Client: The target is an IPExxxVDY family protein from Capnocytophaga: MATVLKLIDILPCDYKLFAVHSALDDYRLAYFLNKTLQLQLAKENKKASLLDTFSGKYFSYYYWENPLLGTAWHCIGNKLLIEKEMHTLSLFESTTSLTYLIDKFKKVDYFLKIDTERRIDTTSLISKISEIPATTAYTIDTDTLNNKYKQIFQEC

The starting minibinder has 93 residues: ELTITLDELEELLLKSPAIRSVYIPDPPDPDAKPLKVNRAKAVRAVRKAKELIAQGFTVRSAPQKGDEALDDPDGRLIASAIDSTDPKVKIRI

In silico complex, binder last:
């Protein structure tokens, strides 16, 4: 007797999510994450789920996959600085506004997402991330995310 | 179009960094877009499928027909149905 399963139904969607508070720019944070955690994060452009349609700009995204281990690492910027030029009266003015990928987490500078079936020692990982200059981290319980935000992180 | 075993698919995914995405169709819903997954998730899925097949399950990727042509020719892999006695997968790169 054979029970039929579809590959899409067995697709692994498990991930761990961390909030990262860091004063570093995205490229510097990625450099230190790579060095400290032995990763190979590289900048990825034009990921559709990271497009801010109002500004036409993309949130920062660094990505590394390790197919041998079946893991993928994502470092995703939560903040996008948008400079708008405004014409008021007879003067040109430039204003700056801040847009968030996940506005529930306005204090979070970056998300670290790990697609893995492997057990993660979160205490050790957070401790290692805290060795990075001006950087701290803590876990996010993905069960507390509403469906809107879950879709951003679920790339199955 | 290739027809290969799950072992050969796993090896292809591990050894071919030019494959950047794998598209998994979801028939029988004709309106559903294929699910795009990265190479690492595709490897995990293949490994899980092999485990389930060893346990006596039948695993299908599987679109019926028209499971082809996504508009992105660069390094894509489209899995098709696995069925029958020796699980084999149709793919397009």

Where do they meet?

Consultant: Binder strand 4 pairs with the target's N-terminal segment, while nonpolar side chains gather around target Leu5, Leu7, Ile8, Ile10 and Leu11. Binder helix 2 lies against target Glu65 to Thr71 and the acidic Asp115 and Glu117. Nothing here is measured; all structures and binding effects are computed.

Client: Binder Asn38, on strand 3, touches and hydrogen-bonds to target Tyr63. Is Asn38Val likely to harm binding?

Consultant: Yes, it is predicted to be harmful. The variant cannot be placed reliably on the target, perhaps because valine's side chain cannot form that hydrogen bond.

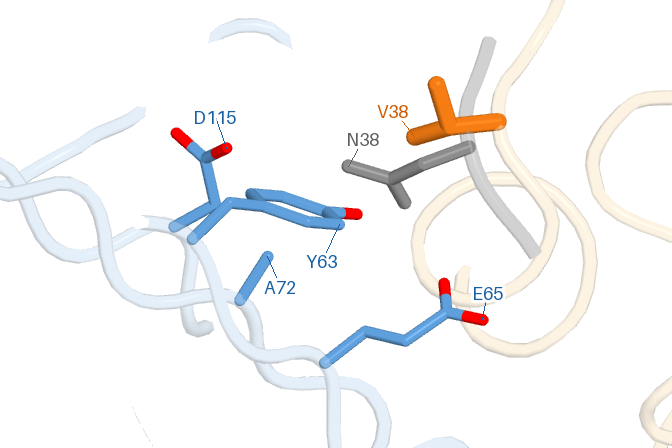
Asn38Val, with the old side chain gray, the new one orange, and target Tyr63, Glu65, Ala72 and Asp115 blue. These views use one predicted model apiece and draw its polar contacts as dashes; some don't hold up in repeat predictions, and the text doesn't count them.

Client: Arg47, on helix 2, hydrogen-bonds to the backbone of target Leu68. How would Arg47Lys change engagement?

Consultant: It weakens predicted engagement and leaves the binding geometry uncertain. Lysine keeps the charge, so arginine's reach and hydrogen-bonding guanidinium group probably matter.

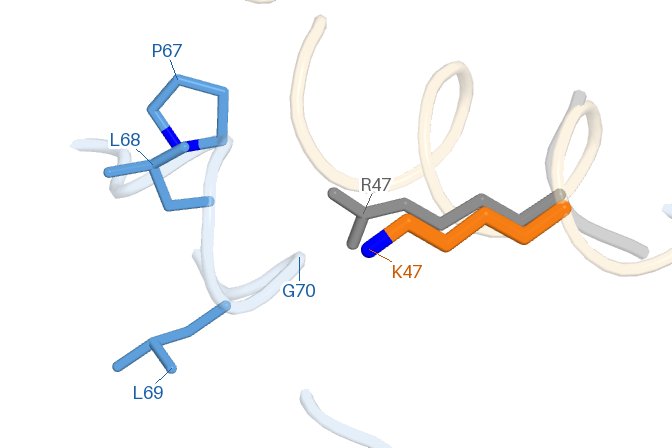
Arg47Lys beside target Pro67, Leu68, Leu69 and Gly70.

Client: Arg39, also on helix 2, touches target Pro67 and makes a salt bridge and a backbone hydrogen bond with target Glu65. Is Arg39His stronger or weaker than the parent sequence?

Consultant: Weaker in the predictions, with no dependable arrangement. A short, mostly neutral ring may suit this spot less than a long, positive chain.

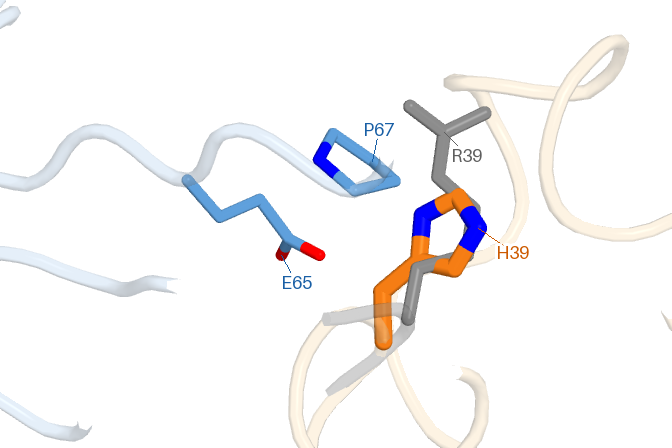
Arg39His beside target Glu65 and Pro67.

Client: Arg60, on strand 4, touches target Val4 and pairs with the backbone of target Leu5 and Leu7. Is binding gained or reduced with Arg60Gln plus Arg47Ile, at the contact with target Leu68?

Consultant: Predicted binding is reduced, and the interface is unresolved. Isoleucine cannot replace Arg47's hydrogen bond, a plausible cause, though either mutation could contribute.

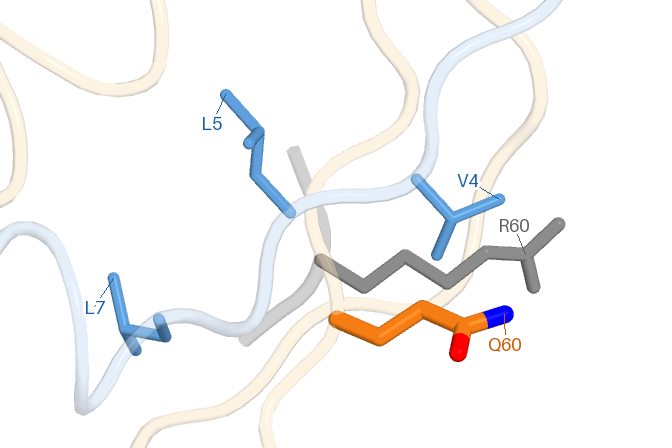
Arg60Gln beside target Val4, Leu5 and Leu7.

Client: Val59, on strand 4, rests against target Leu7. Could Val59Met, with Arg39Glu at the bridge to target Glu65, weaken the interaction?

Consultant: Yes, it is expected to, and no trustworthy complex emerges. Glutamate may repel Glu65 and methionine may crowd Leu7, but the effects are not separated.

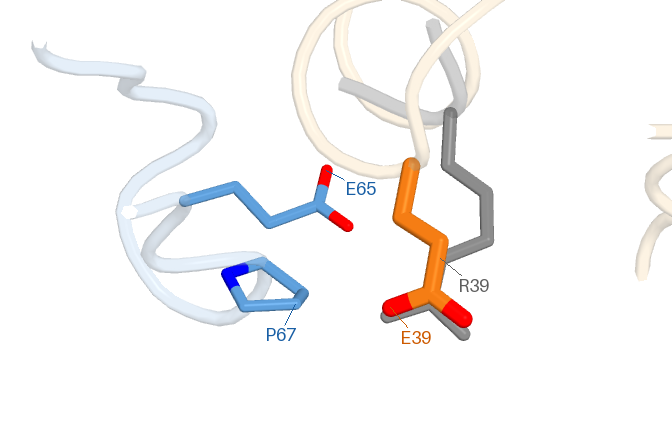
Arg39Glu beside target Glu65 and Pro67.

Client: Ala79, on strand 5, has no lasting target contact, while Arg60 lies against target Val4. True or false: Arg60Val with Ala79Ile strengthens binding.

Consultant: True, predicted binding improves greatly, and this becomes the parent sequence. Val60 keeps the backbone pairing and touches target Val4 and Lys6. Binder Ile79 and Ile82 now reach target Leu7, and binder Arg44 gains a salt bridge to target Asp14. Valine favors strands and removes a positive charge near Lys6, while isoleucine may fill space around Leu7. Either could drive the gain.

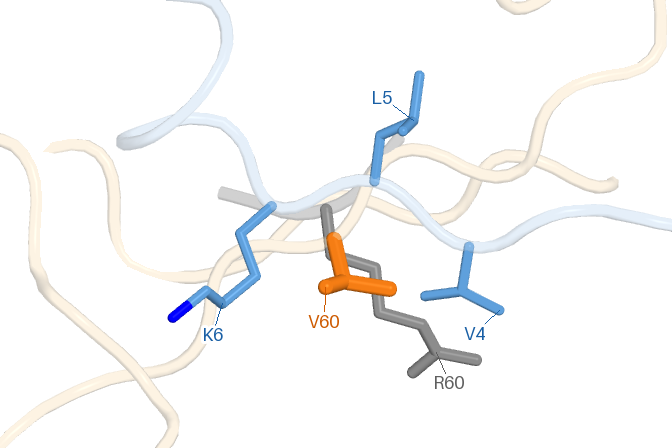
Arg60Val beside target Val4, Leu5 and Lys6.

Client: Lys36, on strand 3, only grazes target Glu155 and Cys156. Is Lys36Gln likely to be harmful?

Consultant: No, it is predicted to be neutral, and the parent sequence stays. Glutamine makes no consistent contact, suggesting a peripheral position.

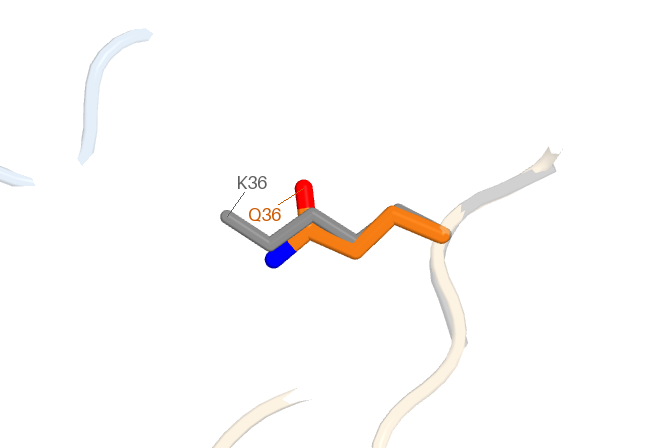
Lys36Gln, with no target residue near enough to draw.

Client: Leu14, on helix 1, touches target Pro67 and Leu68, and Arg39 still bridges to target Glu65. How would Leu14Ile with Arg39Lys change engagement?

Consultant: The pair strengthens modelled engagement, and both join the parent sequence. Ile14 keeps both contacts. Lys39 keeps the backbone hydrogen bond and the Pro67 contact but lacks the salt bridge, which therefore seems dispensable. These contacts do not readily explain the gain.

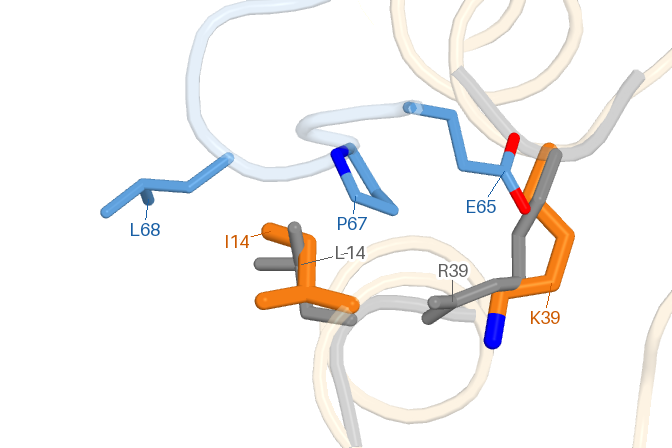
Arg39Lys and Leu14Ile beside target Glu65, Pro67 and Leu68.

Client: Both new residues touch target Pro67. Is the variant with Ile14Ala and Lys39Pro stronger or weaker?

Consultant: It is predicted to be far weaker, with no reliable placement. Proline lacks a backbone NH and may break the hydrogen bond to target Glu65, while alanine offers less nonpolar surface.

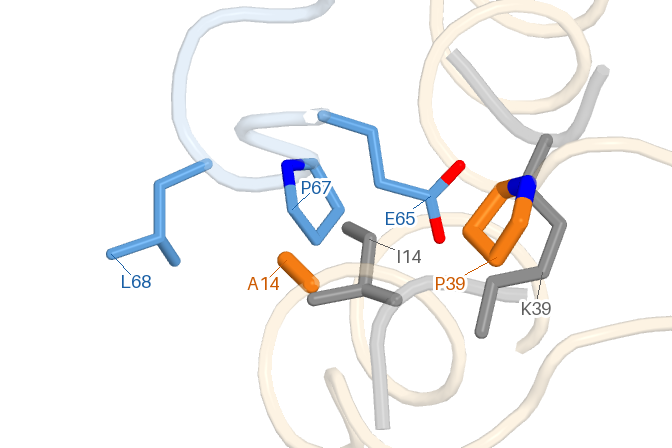
Lys39Pro and Ile14Ala beside target Glu65, Pro67 and Leu68.

Client: In the binder's loops, Pro25 brushes target Ile8, and Phe57 sits against target Thr3 and Leu5. Is binding gained or reduced with Pro25Ile and Phe57Gln?

Consultant: Reduced, by prediction. Ile25 finds no stable contact, and Gln57 scarcely reaches Thr3 and Leu5. Losing the aromatic surface is the likelier cause, though it is not isolated.

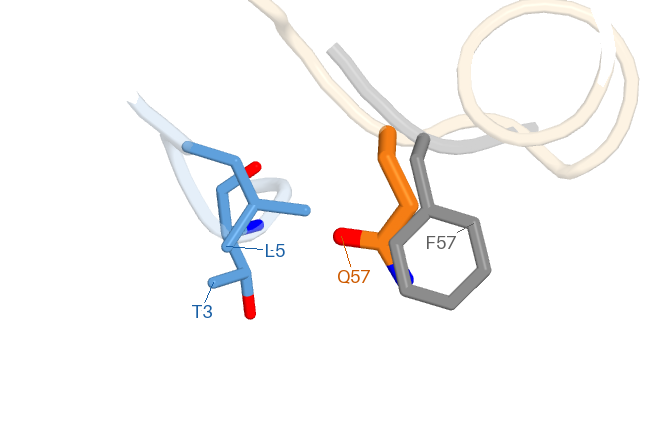
Phe57Gln beside target Thr3 and Leu5.

Client: Back at the contacts with target Glu65, Pro67 and Leu68, could Ile14Ala with Lys39Tyr weaken the interaction?

Consultant: Yes, the computed interaction is weaker. Tyr39 keeps lysine's contacts, but Ala14 loses Pro67, and binder Ala40 loses its backbone hydrogen bond to Glu65. This patch probably fits less snugly. The drop is smaller than for Ile14Ala with Lys39Pro, suggesting that proline is more disruptive than tyrosine.

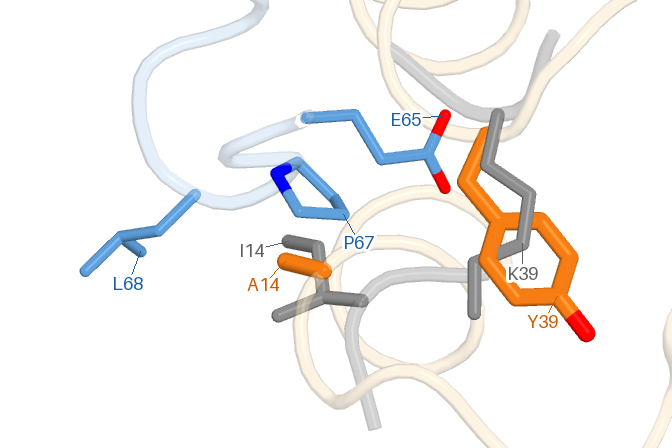
Lys39Tyr and Ile14Ala beside target Glu65, Pro67 and Leu68.

Client: Pro28, in a binder loop, has no persistent target contact. True or false: Pro28Asp strengthens binding.

Consultant: True, predicted binding improves, and the mutation is carried forward. Asp28 forms a salt bridge with target Lys6, as binder Asp26 already does, and binder Pro27 now touches that lysine too. The added negative charge probably draws the loop in.

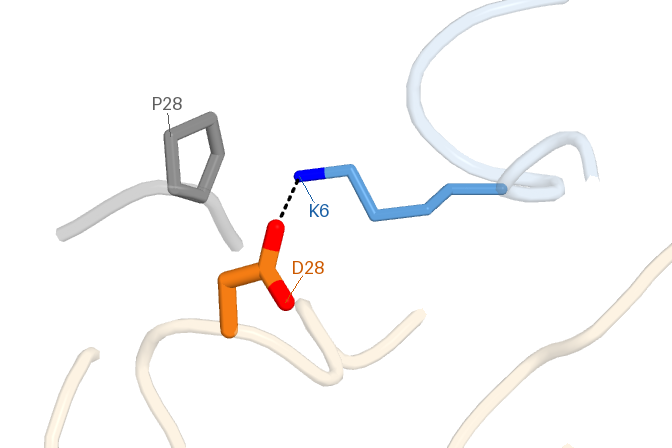
Pro28Asp beside target Lys6, with the old binder overlaid on the new pose.

Client: Leu52, on helix 2, touches target Leu5 and Ile10. Thr58, on strand 4, touches target Val4 and pairs with target Thr3 and Leu5. Is Leu52Val with Thr58Met likely to be harmful?

Consultant: No, the expected effect is neutral, and neither is kept. Val52 loses Ile10, which binder Val59 picks up, while Met58 preserves the backbone pairing and adds target Ala2. Gains and losses may cancel.

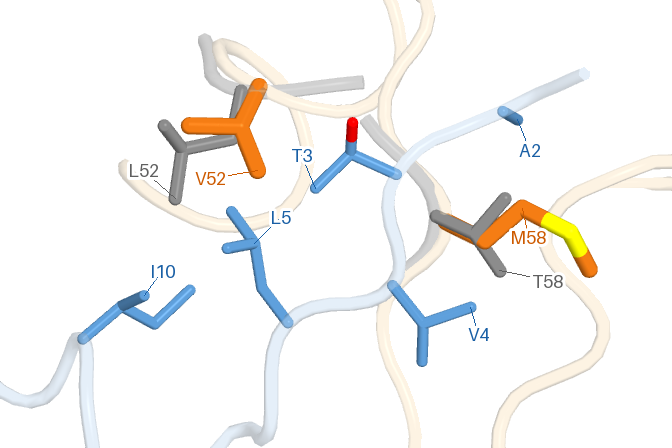
Thr58Met and Leu52Val beside target Ala2, Thr3, Val4, Leu5 and Ile10.

Client: Ala49, on helix 2, hardly reaches target Leu7 and Ile10, while Lys39 meets target Glu65 and Pro67. How would Lys39Tyr with Ala49Trp change engagement?

Consultant: It greatly weakens predicted engagement. Tyr39 keeps the backbone bond, and Trp49 contacts Leu7 and Ile10. However, binder Ile79 loses Leu7, binder Lys48 loses Ile10, and binder Arg44 loses its salt bridge to target Glu117. Tryptophan may displace its neighbors, though tyrosine could share the blame.

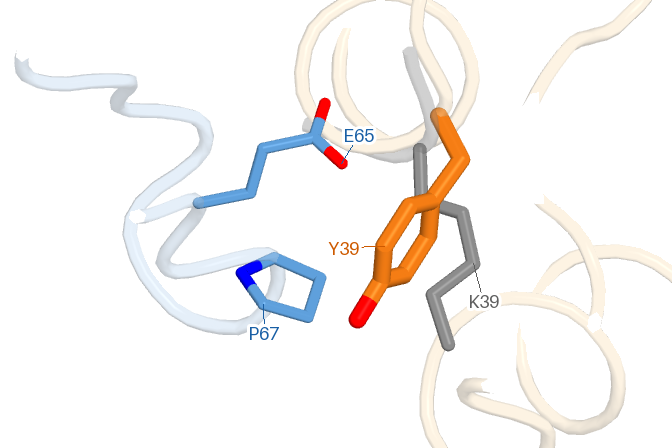
Lys39Tyr beside target Glu65 and Pro67.

Client: Ile79, on strand 5, leans on target Leu7. Is Ile79Leu stronger or weaker than the parent sequence?

Consultant: Weaker, as modelled. Leucine still touches Leu7, so the contacts leave this unexplained. Beta-branched isoleucine may suit the strand better.

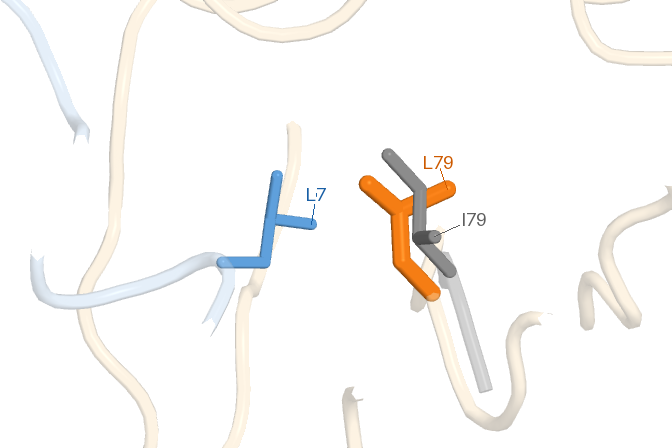
Ile79Leu beside target Leu7.

Client: Which variant comes out best overall?

Consultant: The one carrying Leu14Ile, Pro28Asp, Arg39Lys, Arg60Val and Ala79Ile. It is predicted to bind far better than the start, with a confidently modelled interface: ELTITLDELEELLIKSPAIRSVYIPDPDDPDAKPLKVNKAKAVRAVRKAKELIAQGFTVVSAPQKGDEALDDPDGRLIISAIDSTDPKVKIRI

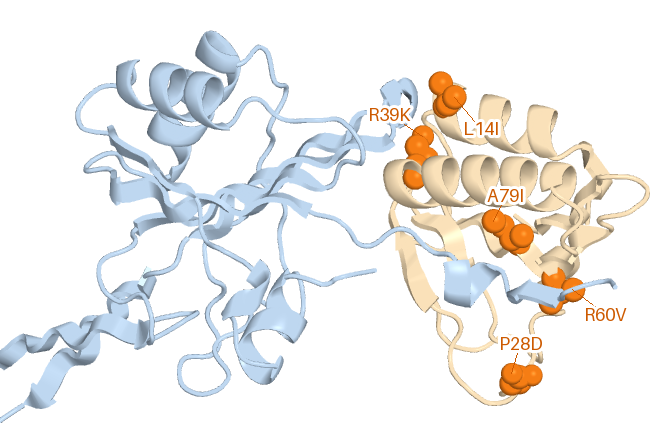
The whole final complex, with the target pale blue, the binder pale orange, and side chains that differ from the start as orange spheres.

Client: What does this target want from a binder?

Consultant: Along the target's N-terminal segment, the predictions favor backbone pairing through binder positions 58 and 60, with nonpolar cover from Phe57, Val59, Val60 and Ile79. They also favor aspartates at binder positions 26 and 28, facing target Lys6.

Around target Tyr63 to Leu68, they favor hydrogen bonds from binder Asn38 and Arg47, and isoleucine at 14 together with lysine at 39. Binder Arg44 supplies a positive partner for target Glu117.

They argue against valine at 38, lysine at 47, histidine at 39 and leucine at 79. Less certainly, since these mutations come in pairs, they disfavor proline, glutamate or tyrosine at 39, alanine at 14, glutamine at 57 and tryptophan at 49.